The starting design is a 125-residue nanobody (VHH) modelled against a cupin type-2 domain-containing protein. All structures and binding outcomes here are computed, and none comes from an assay.

Target sequence: MQASIKKLNLEDEFYTPEQCFIIEQSNSGDDPDVSIARARVEPGVTTRWHRLVGTVERYVIIQGLGRVEVGSLLPQEVAPGDIVLIPPECRQRIANIGSEDLIFLAICTPRFSDAVYFDIEDHSKGLA

Starting nanobody: EVQLVESGGGLVQPGGSLTLSCAASGFISSLNAYAWYRQAPGKKRELVAGITGDGIPLYMDSVKGRFTISRDNAKNSVYLQMNSLRAEDTAVYYCATRSKATRYFRYAFKNLDLWGQGTLVTVSS

Predicted complex (target, then binder):
Amino acid sequence: MQASIKKLNLEDEFYTPEQCFIIEQSNSGDDPDVSIARARVEPGVTTRWHRLVGTVERYVIIQGLGRVEVGSLLPQEVAPGDIVLIPPECRQRIANIGSEDLIFLAICTPRFSDAVYFDIEDHSKGLA
Amino acid sequence: EVQLVESGGGLVQPGGSLTLSCAASGFISSLNAYAWYRQAPGKKRELVAGITGDGIPLYMDSVKGRFTISRDNAKNSVYLQMNSLRAEDTAVYYCATRSKATRYFRYAFKNLDLWGQGTLVTVSS
Repeated sequence: MQASIKKLNLEDEFYTPEQCFIIEQSNSGDDPDVSIARARVEPGVTTRWHRLVGTVERYVIIQGLGRVEVGSLLPQEVAPGDIVLIPPECRQRIANIGSEDLIFLAICTPRFSDAVYFDIEDHSKGLA
Repeated sequence: EVQLVESGGGLVQPGGSLTLSCAASGFISSLNAYAWYRQAPGKKRELVAGITGDGIPLYMDSVKGRFTISRDNAKNSVYLQMNSLRAEDTAVYYCATRSKATRYFRYAFKNLDLWGQGTLVTVSS
């Protein structure tokens, strides 16, 4: 990995079936240990339930008011500065319960790979 | 060689409805997502709606509440129901998917490599 500065470009944002908008701010093979994505959830939206196999995910709340559900924990409200720690295999979703966009960083170790991502909202698929 | 063929385009008045169809001429994995893109004259091709292998729909803000995507894996087909059409919906509409079997979820609508030739939708006031 070489020293570099990765500038935020809002035009890179894409929508996901999870029902959020993502910018992959850093996710490359030359930095395999960590990825950093910016997630944006519109007011009134709850992301779909999902889990990551073999990958820890962390939310760092930047803007807005969320309600997060992780594993068997009771739902909890989160605000800017709060951090959500999500172990591997652990089900997760977050709702925007505020009136402005909910924005958080999603930090994965090792770096995010779509191969480990499983949508588990559709119980007809026999999800773990 | 698999081809995608779009149909159902045409001329319609504002407020009208059209149904677009996209049929694959051969095998496409049920794991693969389908997407509808559109390209208006002088503009870049843009994503309109998509549907995952698991049947999860995605819509861009400009079409939410007006367009509905669905798929029929038995017929190797995907559909776009377009209601409440506006002049700004005028474009050539393209169906796209992946040629190889692949399970993508977060990236389901990126880097699609198999495209149809398009069907023209004109919304004339």

Residues are numbered sequentially along each chain, not by an antibody scheme. The nanobody's CDR3 loop supplies most of the interface, lying across the target's Phe14, Pro17, Phe112, Asp114 and Tyr117. CDR2 meets target Tyr15, Pro17 and Arg48, while the binder's framework residue Met60 also rests on that tyrosine.

## Trial 1: position 108

The binder's Ala108, in CDR3, rests against target Pro17. What does p.Ala108Gly do?

Result: The edit is predicted to impair binding, and the variant has no reliable pose. Glycine probably gives up a small nonpolar contact and loosens the loop. Alanine stays.

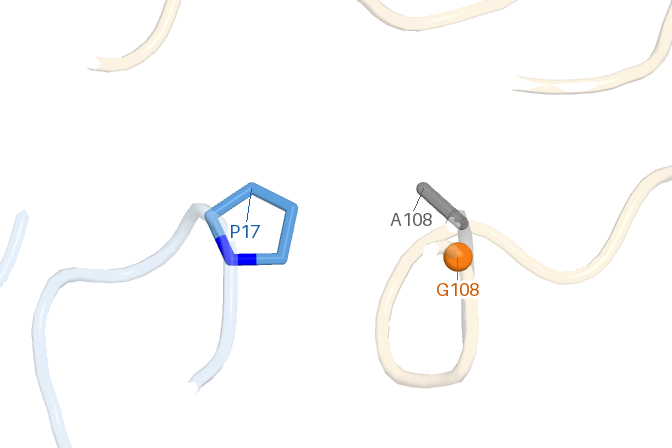
The edit p.Ala108Gly is shown with target Pro17, with the old side chain gray, the new residue orange and the target blue. Each close-up shows one of several predicted models, with close polar atoms joined by dashes; the text goes by what most predictions agree on, which may be fewer bonds.

## Trial 2: position 52

Thr52, in the binder's CDR2, also touches target Pro17. How does p.Thr52Tyr fare?

Result: Tyrosine is predicted to diminish binding, so threonine remains. The nanobody cannot be placed with confidence, but a large ring may not fit where several binder residues converge on one proline.

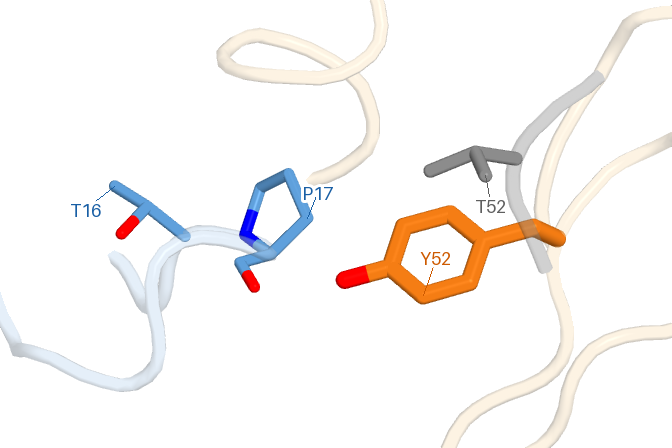
Target Thr16 and Pro17 appear with p.Thr52Tyr.

## Trial 3: position 106

The binder's Arg106, in CDR3, lies against target Phe14 and Phe112 and has a backbone hydrogen bond to target Asp114. What follows from p.Arg106Pro?

Result: This change is predicted to impair binding and is dropped. No dependable pose emerges. Proline may be too short to cover the target's aromatic rings, and it also constrains the backbone.

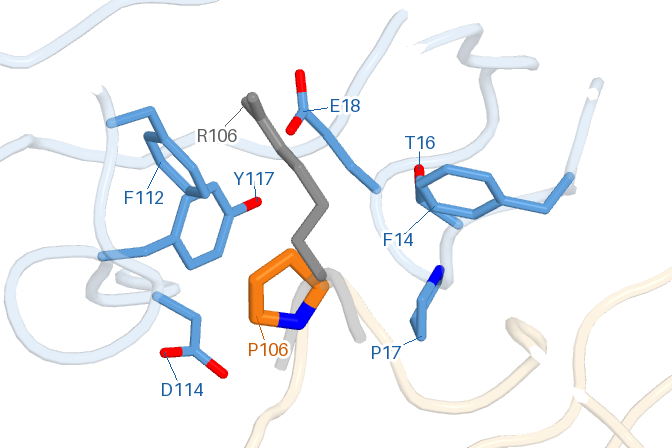
The view of p.Arg106Pro includes target Phe14, Phe112 and Asp114.

## Trial 4: position 109

In CDR3, the binder's Phe109 leans on target Pro17. What is the effect of p.Phe109Thr?

Result: Phenylalanine is kept, since threonine is predicted to diminish binding and leaves the pose uncertain. Aromatic rings pack well against proline, and a small polar side chain is probably a poor substitute.

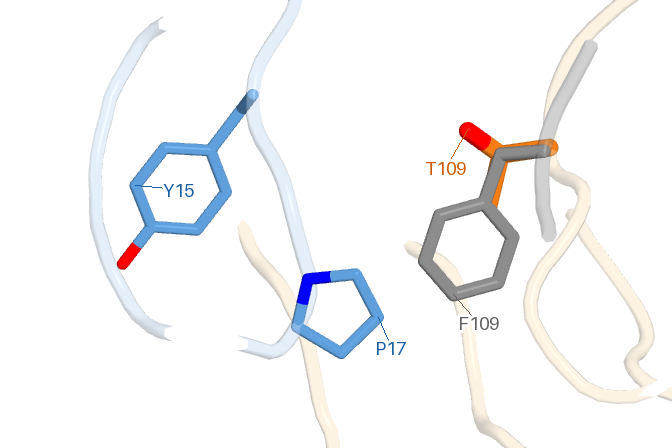
The p.Phe109Thr variant is laid onto the earlier design's pose beside target Tyr15 and Pro17.

## Trial 5: position 103

The binder's Arg103, in CDR3, only grazes target Asp114 and Ala115. How does p.Arg103Leu compare with the best design so far?

Result: Predicted binding is about the same, and the edit is not carried forward. Leucine just brushes target Asp114, which suggests that neither side chain contributes much from this peripheral position.

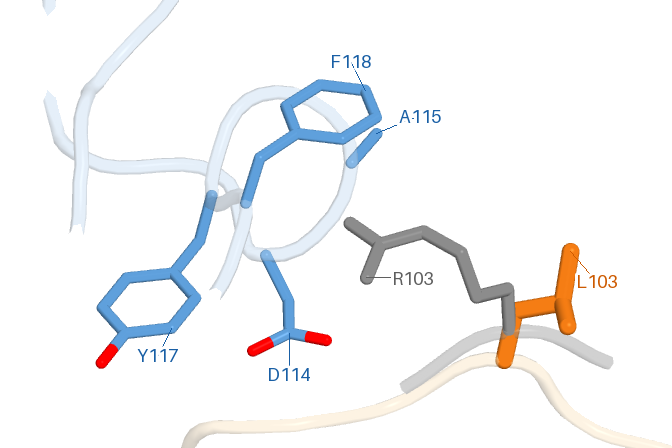
Target Asp114, Ala115, Tyr117 and Phe118 are drawn with p.Arg103Leu.

## Trial 6: position 106

The binder still has Arg106 against target Phe14 and Phe112, with its backbone bond to Asp114. What happens with p.Arg106Ser?

Result: Serine is predicted to impair binding and is set aside. Its contacts cannot be assigned reliably. Serine lacks proline's backbone constraint, so lost side-chain packing is the likelier explanation for both.

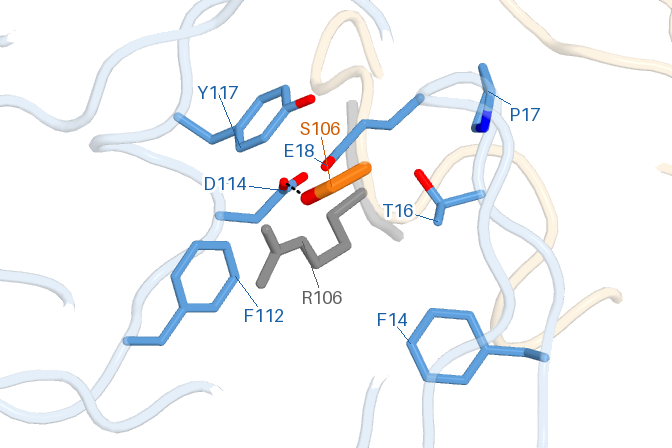
The edit p.Arg106Ser is pictured among target Phe14, Phe112 and Asp114.

## Trial 7: position 106

With p.Arg106Thr, a branched side chain replaces the binder's arginine beside target Phe14 and Phe112. How does the design respond?

Result: The edit is predicted to diminish binding, with no trustworthy pose, and arginine stays. Threonine has a methyl group that serine lacks, but it presumably still falls short of the rings.

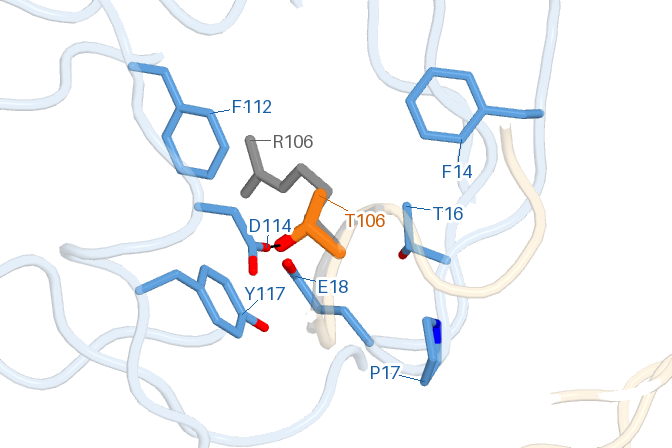
Target Phe14, Phe112 and Tyr117 accompany p.Arg106Thr.

## Trial 8: position 52

The binder's compact Thr52 contacts target Pro17. What comes of p.Thr52Lys, which introduces a long, positively charged side chain?

Result: Lysine is predicted to impair binding and is not retained. The complex has no convincing arrangement. Taken with tyrosine, this suggests limited room here, and burying a charge could add to the cost.

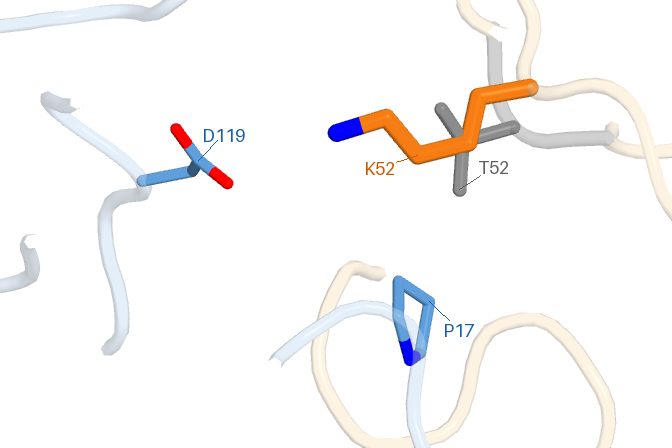
The close-up shows p.Thr52Lys with target Pro17 and Asp119.

## Trial 9: position 106

The edit p.Arg106Asn puts a neutral amide where the binder's arginine meets target Phe14 and Phe112. What is the outcome?

Result: Asparagine is predicted to diminish binding, and the nanobody's placement is unresolved. A short polar group seems ill suited to this aromatic patch, where arginine at least offers a long chain and a flat end. Arginine remains.

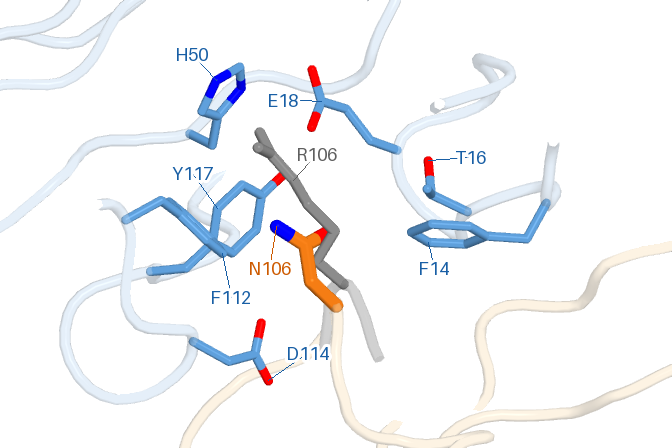
The p.Arg106Asn variant is overlaid on the earlier design's pose, with target Phe14, Phe112 and Asp114.

## Trial 10: position 109

The ring of the binder's Phe109 sits on target Pro17. How does the nonpolar replacement p.Phe109Val perform?

Result: It is predicted to impair binding and yields no reliable pose, so the start remains the best design so far. Valine resembles threonine without the hydroxyl, so the position appears to need size or an aromatic face as well as hydrophobicity.

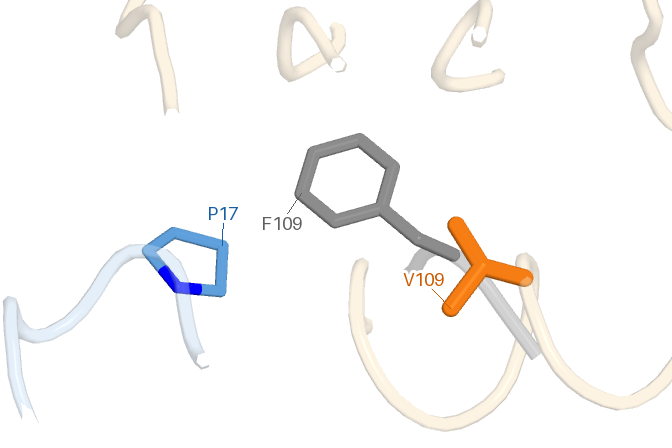
Target Pro17 is shown with the p.Phe109Val variant placed on the earlier design's pose.

## Trial 11: position 107

The binder's Tyr107, in CDR3, contacts target Phe14, Glu24, Phe112 and Asp114, and hydrogen-bonds to that glutamate. What does p.Tyr107Ser do?

Result: Serine is predicted to boost binding greatly, and this variant becomes the best design so far. Ser107 hydrogen-bonds to target Asp114, while the binder's Phe105 and Arg106 lose their backbone bonds to it. Binder Met60 gains contact with target Phe21. Despite its contacts, the bulky tyrosine may have kept the loop from settling, whereas a small hydroxyl side chain suits the nearby carboxylate.

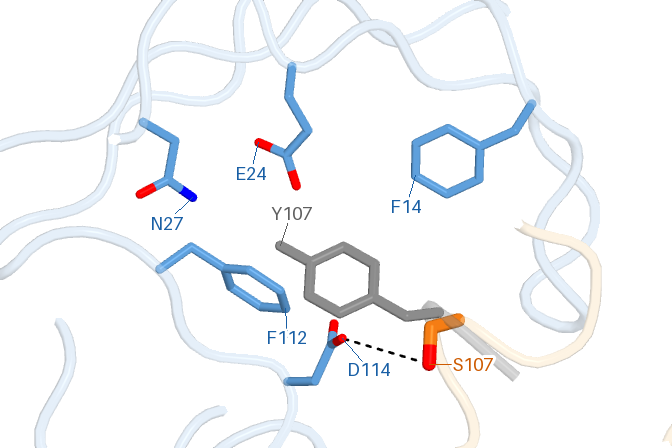
The edit p.Tyr107Ser appears with target Phe14, Glu24, Phe112 and Asp114.

## Trial 12: position 106

With Ser107 in place, the binder's Arg106 touches target Thr16, Phe112 and Tyr117. What follows from p.Arg106Phe?

Result: The edit is predicted to improve binding and is carried forward. Phe106 keeps those partners and also reaches target Phe14 and Ile22, while binder Lys110 gains a salt bridge with target Glu24. A neutral ring probably fills this largely hydrophobic patch better than a charged chain does.

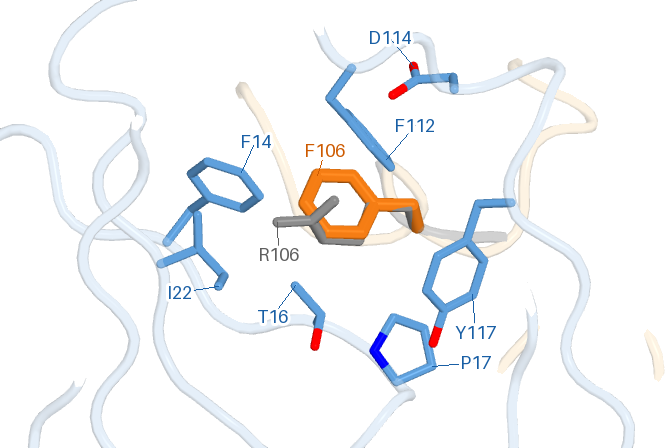
Target Phe14, Thr16, Ile22, Phe112 and Tyr117 are drawn around p.Arg106Phe.

## Trial 13: position 104

Tyr104, in the binder's CDR3, lies over target Asp114 and Ala115. How does p.Tyr104Arg fare?

Result: Arginine is predicted to diminish binding sharply, so tyrosine stays. The new side chain touches the same target residues, and the contacts do not explain the loss.

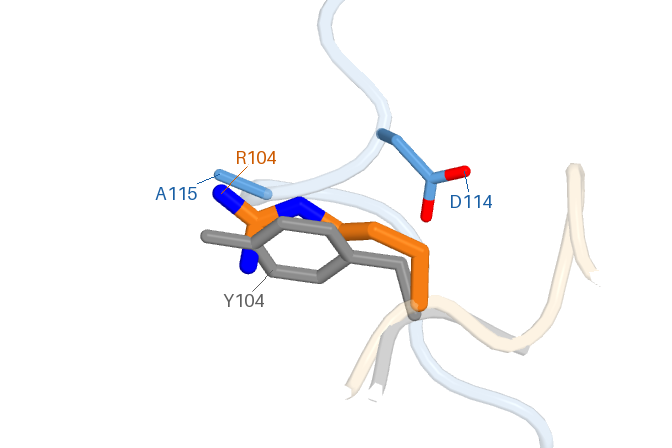
The view of p.Tyr104Arg includes target Asp114 and Ala115.

## Trial 14: position 106

The binder's Phe106 sits among target Phe14, Thr16, Ile22, Phe112 and Tyr117. What is the effect of p.Phe106Leu?

Result: This edit is predicted to impair binding severely, and phenylalanine is retained. Leucine still meets target Thr16, Phe112 and Tyr117 but loses Phe14 and Ile22. Although nonpolar, it apparently lacks the reach and flat surface of the ring.

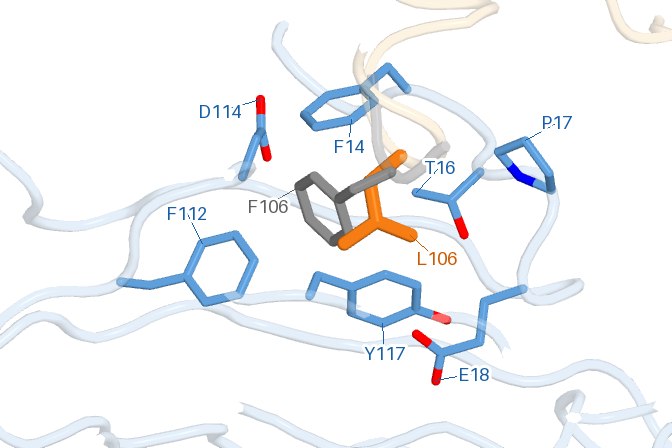
The edit p.Phe106Leu is shown with target Phe14, Thr16, Phe112 and Tyr117.

## Trial 15: position 56

In CDR2, the binder's Ile56 rests against target Arg48. What happens with p.Ile56Leu?

Result: Leucine is predicted to boost binding and is kept. It also rests against target Arg48, so the contacts offer no clear reason. Moving the branch point may let it lie more comfortably along the arginine.

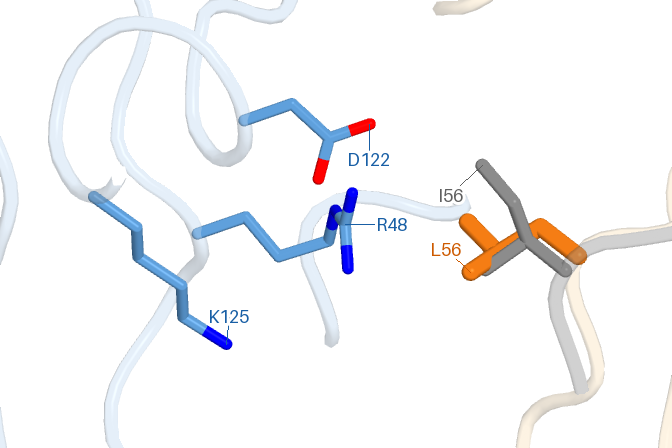
Target Arg48, Asp122 and Lys125 appear with p.Ile56Leu.

## The final design and what the target favors

The best design overall carries p.Ile56Leu/p.Arg106Phe/p.Tyr107Ser. Together these edits are predicted to improve binding greatly over the start, and the interface is modelled with confidence.

Final nanobody: EVQLVESGGGLVQPGGSLTLSCAASGFISSLNAYAWYRQAPGKKRELVAGITGDGLPLYMDSVKGRFTISRDNAKNSVYLQMNSLRAEDTAVYYCATRSKATRYFFSAFKNLDLWGQGTLVTVSS

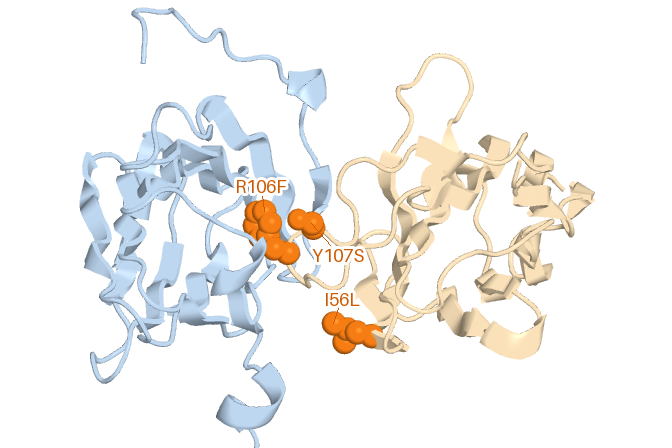
The whole final complex shows the target in pale blue and the binder in pale orange, with the side chains of p.Ile56Leu/p.Arg106Phe/p.Tyr107Ser as orange spheres.

The predictions favor a largely nonpolar interface carried by CDR3. Binder position 106 does best with phenylalanine, filling the patch formed by target Phe14, Thr16, Ile22, Phe112 and Tyr117. Beside it, a small serine at 107 hydrogen-bonds to target Asp114, and binder Lys110 pairs with target Glu24.

Around target Pro17, the favored binder residues are a compact Thr52, Ala108 with its methyl group, and an aromatic Phe109. Tyrosine is preferred to arginine at binder position 104, and leucine to isoleucine at 56, while 103 accepts either arginine or leucine. The binder's Leu47, Leu58, Met60 and Phe105 add modelled packing, though no trial tests them.

On the binder, the predictions argue against tyrosine or lysine at 52, tyrosine at 107, glycine at 108, small branched residues at 109, and proline, leucine or short polar residues at 106.